Engineer: A lone tyrosine amid several arginines marks this site on our target, a DUF5675 domain-containing protein from Desulfovibrionaceae.

The target sequence is: MNKIELVRVEQTGDATIGVFLINGNAVCWSLEEPWRDNQPDISCIPEGRYPLELEYSPSRGRRLWTIKEVPGRSYVRIHAGNTVDDTEGCPLTGTFPGRLKGQRAVLGSRKAFAVFMDAMPESGAAEVFVYNVAGYEF

The starting antibody Fv is: VH: QVQLVQSGAEVKKPGASVKVSCKASGYNFTMYAIHWVRQAPGQGLEWMGYIDPYHGDAKYNEKFKGKATMTSDTSASTAYMELSSLRSDDTAVYYCARAYSDASGLGYWGQGTTVTVSS VL: DIVMTQSPSTLSASVGDRVTITCKASQSISKKLAWYQQKPGKAPKLLISDASSLESGVPSRFSGSGSGTEFTLTISSLQPDDFATYFCQQGKGSTWTFGQGTKLEIK

Co-folded model of the target and the binder:
Amino acid sequence: MNKIELVRVEQTGDATIGVFLINGNAVCWSLEEPWRDNQPDISCIPEGRYPLELEYSPSRGRRLWTIKEVPGRSYVRIHAGNTVDDTEGCPLTGTFPGRLKGQRAVLGSRKAFAVFMDAMPESGAAEVFVYNVAGYEF
Amino acid sequence: QVQLVQSGAEVKKPGASVKVSCKASGYNFTMYAIHWVRQAPGQGLEWMGYIDPYHGDAKYNEKFKGKATMTSDTSASTAYMELSSLRSDDTAVYYCARAYSDASGLGYWGQGTTVTVSS
Amino acid sequence: DIVMTQSPSTLSASVGDRVTITCKASQSISKKLAWYQQKPGKAPKLLISDASSLESGVPSRFSGSGSGTEFTLTISSLQPDDFATYFCQQGKGSTWTFGQGTKLEIK
């Protein structure tokens, strides 16, 4: 079982910033929507443990790691993007956090996405544990 | 270093079939779909569909259902498209293509395979 | 099916001109639009993805804009290498569609 963690370390009014760990090693930064009661397209997903599956994304033309069994949510995929405007509730990858046009962002997103994909296993079961750092509740 | 290399030109008679190959290199073949795009002489581009080599599943443009069959061989890193019951209006250049990273769009293209159906 | 309509079909211009090509979608495709350049006898070349993201190695005189149903490709100062046919393509969902193309010709 490959163990992935999405550790949320900051939530502002416009984004949630975290870190991806793969089998205990920090790999890259993450960005999600703020918490908005798990509403599709505008909220990050609830804390929890979820299966990860590598599924084809027709709009992206490739297979992407997809967070499965999220209550009320479908197609929650880990992909590249810089701000919440680049996602509909999916976690984005980044090389470092920052701001773009005053908006909270992750930068170097395509590079971080490549690093994330290279660090993920080519096969085998995977699970992501999504949680807030130090027991914070958002 | 991503490359898509297609099989050579084909000349066929009406009623025959043709199988075009697209050999991929420089990446993990099962991670991306291979799309097929046709261009008839003097015409624009038409999206035909894709093959997902991980599951072996294909998705077709409705226009080409029953005409085209898309398959793959993961051990050879090769996608195939077969056209059946060829007619003169199947004369075209056929491209295979792959998405660029995770952007919406086809960043890598084969050189094209000309299929000519005459007589 | 999402229909993509380009205009104009043919555009004549001179080196140094600013040119604009428009692509309209029959329904919203958000920013899921790509622009390609094609020269005779060659495969298409991806210029812009996601409506406005310039691909690596594409000159900065090329730009894209739009969201929803209307999109533009702009070449700010036309160069001799830019005379080609240009296509837009929607990539929303599992079924993709190209526009019919715009041929950019030297005056």

Analyst: Every structure and binding outcome here comes from a prediction model, not from measurement. Numbering is sequential along each chain. Binder residues are marked heavy or light; all others are the target's. Each round modifies the incumbent, the best design so far.

Engineer: Heavy Y50, in CDR-H2, rests against that tyrosine, Y56. Is heavy Y50L likely to gain or lose affinity?

Analyst: Likely to lose it. No reliable pose emerges, but leucine may cover Y56 less well than a broad aromatic ring does.

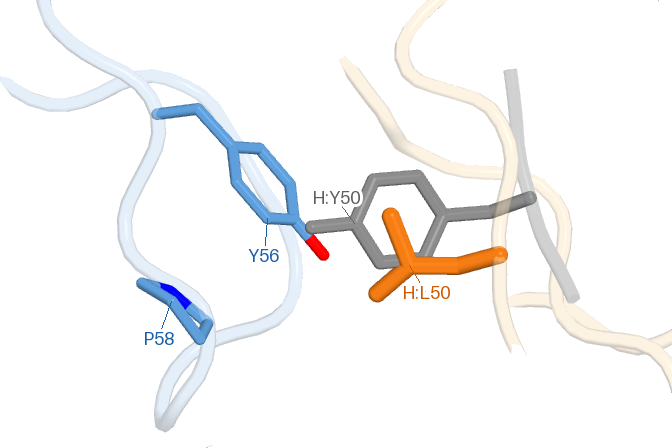
Heavy Y50L, with the old side chain gray, the new one orange, and target Y56 and P58 blue. In every panel, a dashed line is a polar contact in that particular model; the discussion ignores those that don't recur across predictions.

Engineer: Heavy Y32, in CDR-H1, lies against R62 and hydrogen-bonds to it. Predict the consequence of heavy Y32T for target engagement.

Analyst: Probably weaker engagement. The new contacts are uncertain; threonine keeps a hydroxyl but presumably lacks the reach and flat face that suit arginine.

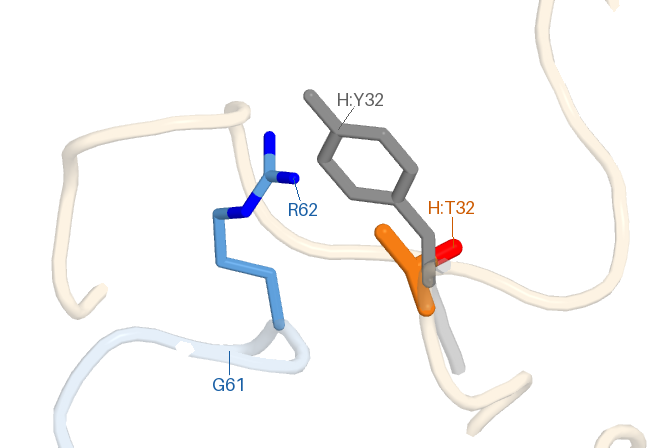
Heavy Y32T with target G61 and R62.

Engineer: Light S49, a framework residue, grazes R110. Does light S49R strengthen binding?

Analyst: No, predicted binding gets weaker, with no dependable pose. A long, positive side chain could crowd or repel R110.

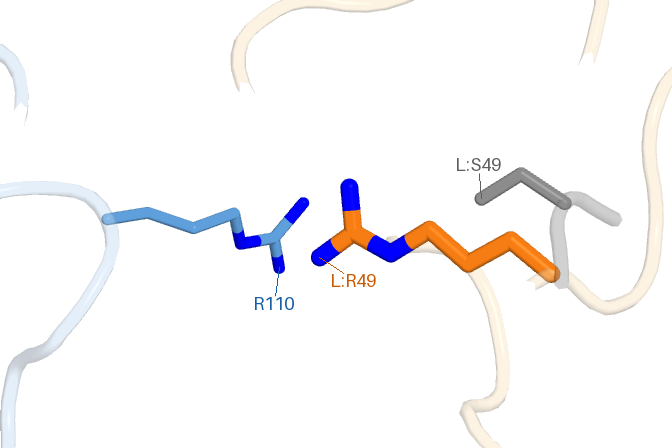
Light S49R with target R110.

Engineer: Heavy D102, in CDR-H3, contacts R62, A80 and F113, with hydrogen bonds involving backbone to R60 and A80. What affinity change is expected for heavy D102R?

Analyst: A predicted decrease. The variant cannot be placed confidently, perhaps because it brings bulk and positive charge close to two target arginines.

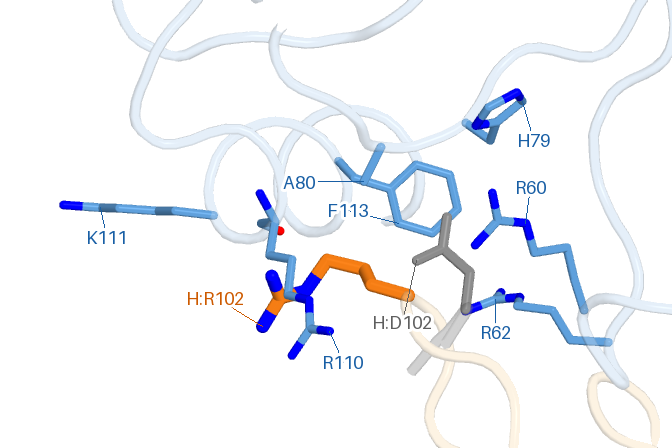
Heavy D102R overlaid on the earlier pose, with target residues including R60, R62, A80 and F113.

Engineer: Heavy A99, also in CDR-H3, sits against G61. What is the expected outcome of heavy A99F?

Analyst: Probably diminished binding. The geometry is unresolved, but so near the target's backbone there may be no room for a ring.

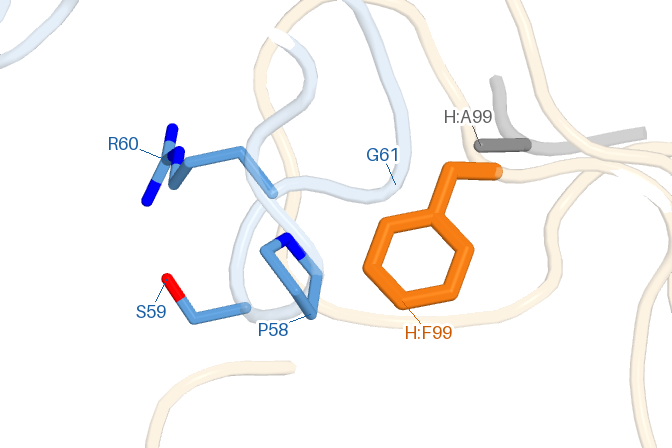
Heavy A99F with target P58, S59, R60 and G61.

Engineer: Back to light S49 and its glancing contact with R110. Does light S49E make a weaker binder?

Analyst: Yes, weaker in the prediction, and without a trustworthy pose. Both charges fare poorly here, so size may matter more than sign.

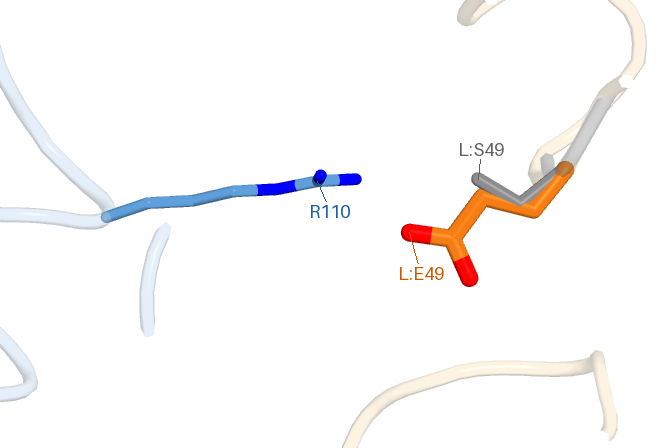
Light S49E overlaid on the earlier pose, with target R110.

Engineer: Light D50, in CDR-L2, forms a salt bridge with R60, while light G93, in CDR-L3, brushes P58 and S59. Is light D50N+G93A likely to gain or lose affinity?

Analyst: Likely to lose it, and the placement is uncertain. Asparagine lacks the bridge's charge, and alanine may restrict the loop. Either could be responsible.

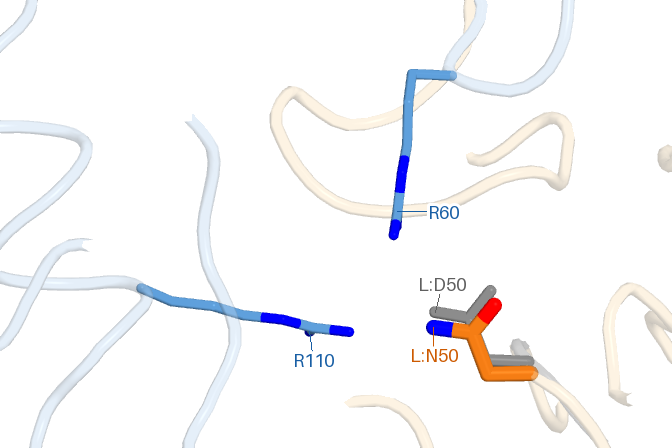
Light D50N overlaid on the earlier pose, with target R60 and R110.

Engineer: Heavy Y32 still has its packing and hydrogen bond with R62. Predict the consequence of heavy Y32H.

Analyst: Probably weaker engagement, with no settled pose. Neither threonine nor histidine's smaller ring substitutes, suggesting that R62 suits tyrosine's full length and shape.

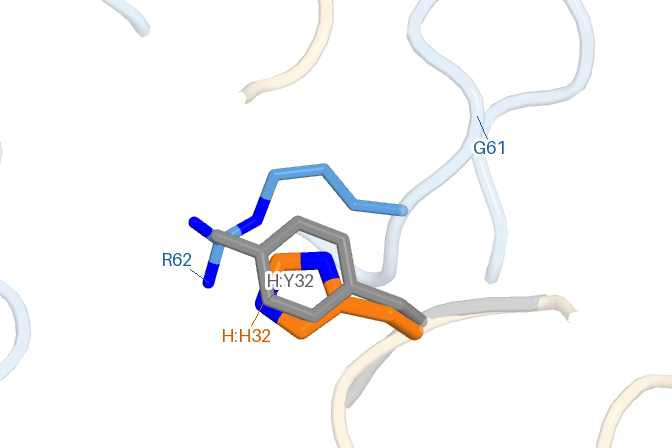
Heavy Y32H overlaid on the earlier pose, with target G61 and R62.

Engineer: Light W96, in CDR-L3, hydrogen-bonds to the backbone of P58. Does light W96E strengthen binding?

Analyst: No, modelled binding weakens, and the contacts are unclear. Charged glutamate cannot donate that bond and fills less space, which may explain the loss.

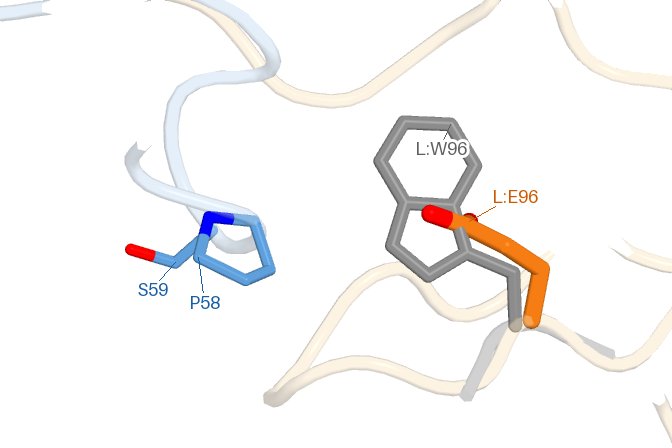
Light W96E with target P58 and S59.

Engineer: Light S53, in CDR-L2, only just reaches R110. What affinity change is expected for light S53T?

Analyst: A predicted increase, making this the incumbent. Threonine also merely grazes R110, so the contacts do not explain the gain.

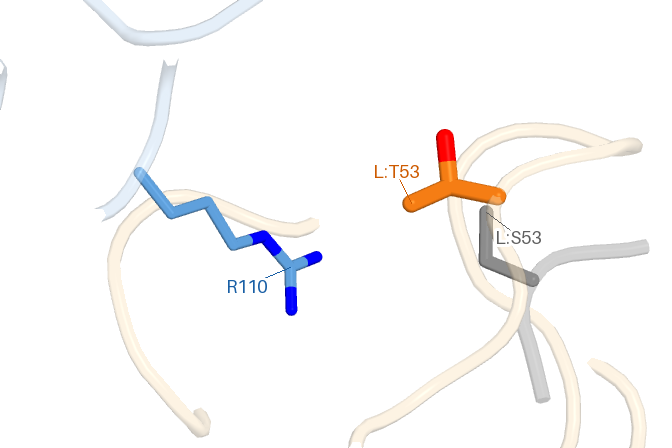
Light S53T with target R110.

Engineer: In this incumbent, light W96 only brushes P58 and S59. What is the expected outcome of light W96K?

Analyst: Probably greatly diminished binding, with no reliable pose. Since both charges lose here, tryptophan's bulk may support the surface that meets the target loop.

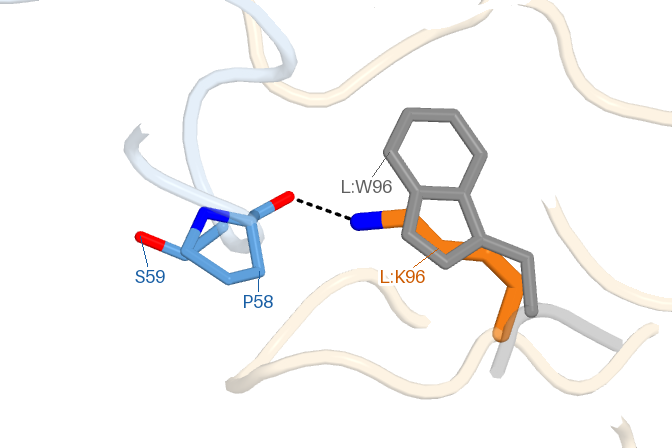
Light W96K with target P58 and S59.

Engineer: Heavy A33, in CDR-H1, and heavy Y50 both lean on Y56. Does heavy A33L+Y50E make a weaker binder?

Analyst: Yes, it is predicted to be far weaker, and its pose is uncertain. Leucine may crowd the site while glutamate removes an aromatic partner for Y56, but their effects cannot be separated.

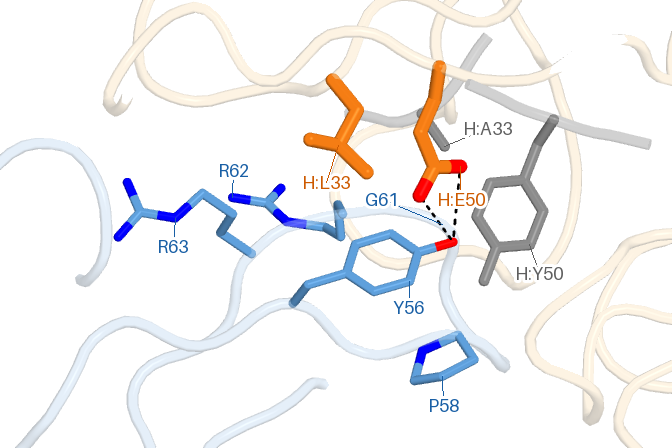
Heavy A33L+Y50E with target Y56, P58, G61, R62 and R63.

Engineer: Heavy D52, in CDR-H2, makes marginal contact with Y56 and R63. Is heavy D52E likely to gain or lose affinity?

Analyst: Likely to gain a great deal, and it becomes the incumbent. Glutamate now rests against Y56. The charge is the same, so the extra methylene probably supplies the reach for that contact.

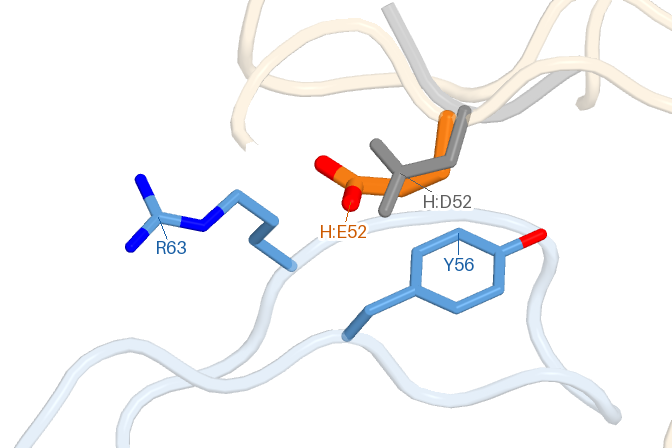
Heavy D52E with target Y56 and R63.

Engineer: Heavy A33 contacts Y56 and shares a backbone-to-backbone hydrogen bond with G61. Heavy A103, in CDR-H3, skims R60 and R110. Predict the consequence of heavy A33G+A103S.

Analyst: Probably stronger engagement, and both changes join the incumbent. Glycine keeps the G61 bond but gives up the Y56 packing, while serine still only skims the arginines. Elsewhere, heavy S101 gains a backbone hydrogen bond with R62, and light W96 settles against S59. The loops may fit more closely, though neither change can be credited alone.

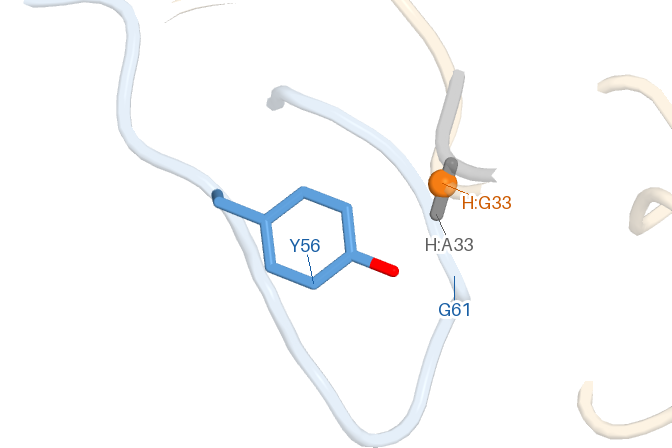
Heavy A33G with target Y56 and G61.

Engineer: Heavy D57, in CDR-H2, has no consistent target contact. Does heavy D57E strengthen binding?

Analyst: No, predicted binding stays about the same, and the incumbent stands. Glutamate finds no lasting contact either, so extra length apparently offers little without a partner nearby.

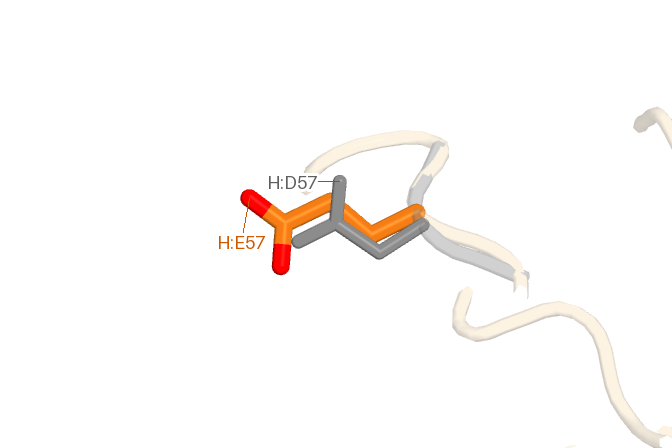
Heavy D57E, with no target residue close enough to draw.

Engineer: Heavy S103 lightly touches R60 and R110. What affinity change is expected for heavy S103G?

Analyst: None to speak of in the prediction, so serine stays. Glycine grazes only R60. Light G93 gains a backbone-to-backbone hydrogen bond with S59, while light K32 loses its S59 packing and sits near the like-charged R60. These shifts may cancel, and the serine hydroxyl seems dispensable.

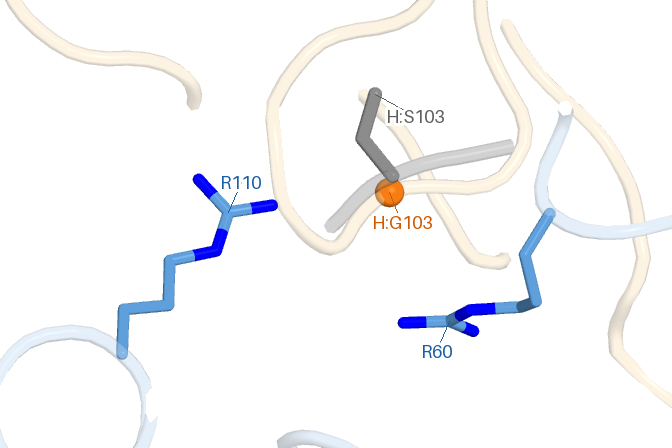
Heavy S103G with target R60 and R110.

Engineer: Heavy G33 has its backbone bond with G61, and light S49 now hydrogen-bonds to R110. What is the expected outcome of heavy G33F + light S49E?

Analyst: Probably sharply diminished binding. Phenylalanine contacts Y56, S57, P58, G61 and R62, and glutamate forms a salt bridge with R110. Heavy T30 and heavy Y54 gain backbone hydrogen bonds with Y56, the latter also packing against it.

However, the G61 bond disappears, as do heavy Y50's packing with Y56, heavy S101's backbone bond with R62 and light K32's packing with S59. The ring may wedge the interface out of alignment, but light S49E was unfavorable alone too, so either could contribute. New contacts need not repay the ones they displace.

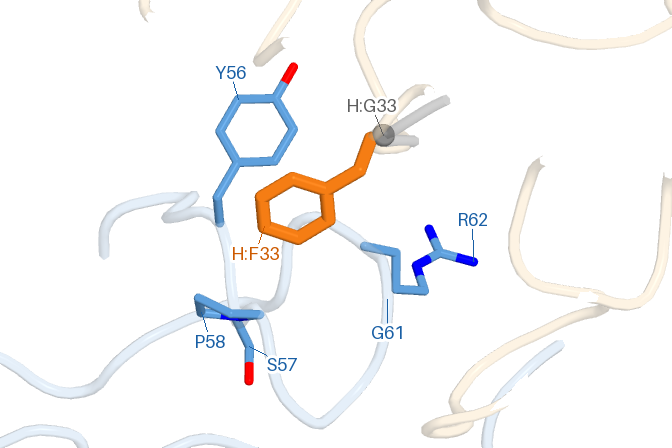
Heavy G33F with target Y56, S57, P58, G61 and R62.

Engineer: Which design comes out best overall?

Analyst: The one carrying light S53T and heavy A33G+D52E+A103S. It is predicted to bind far better than the start, with a confidently modelled interface.

Its sequence is: VH: QVQLVQSGAEVKKPGASVKVSCKASGYNFTMYGIHWVRQAPGQGLEWMGYIEPYHGDAKYNEKFKGKATMTSDTSASTAYMELSSLRSDDTAVYYCARAYSDSSGLGYWGQGTTVTVSS VL: DIVMTQSPSTLSASVGDRVTITCKASQSISKKLAWYQQKPGKAPKLLISDASTLESGVPSRFSGSGSGTEFTLTISSLQPDDFATYFCQQGKGSTWTFGQGTKLEIK

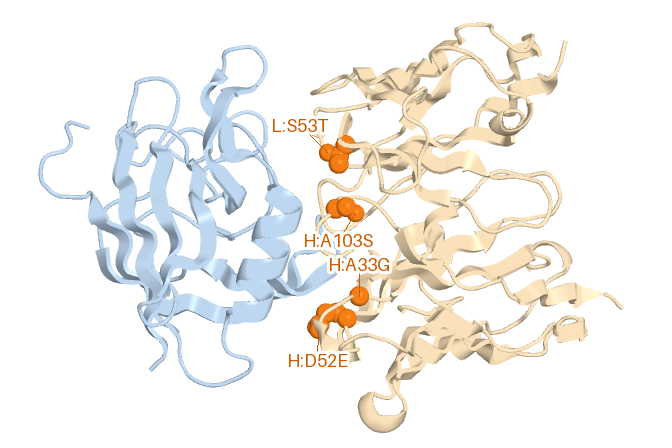
The final complex, with the target pale blue, the binder pale orange and side chains that differ from the start as orange spheres.

Engineer: What does this target want from a binder?

Analyst: Against Y56, the predictions favor an aromatic ring at heavy 50 and glutamate's reach at heavy 52. For R62 they favor tyrosine at heavy 32, joined by hydrogen bonds from heavy S101. Heavy M31 and heavy Y54 cover R63, though neither is varied here.

Beside G61, they favor small residues at heavy 33 and heavy 99, allowing a close approach to the backbone. At P58 and S59, they favor tryptophan at light 96 over either charge.

Acidic residues suit particular spots: heavy D102 lies by R60, A80 and F113, light D50 bridges to R60 and R110, and light E55 bridges to R110. Yet beside that same R110, the predictions favor small, neutral side chains, serine at light 49 and threonine at light 53.

They argue against crowding G61, replacing the interface aromatics tried here, putting arginine at heavy 102 or light 49, or adding an acid merely because a target arginine is near.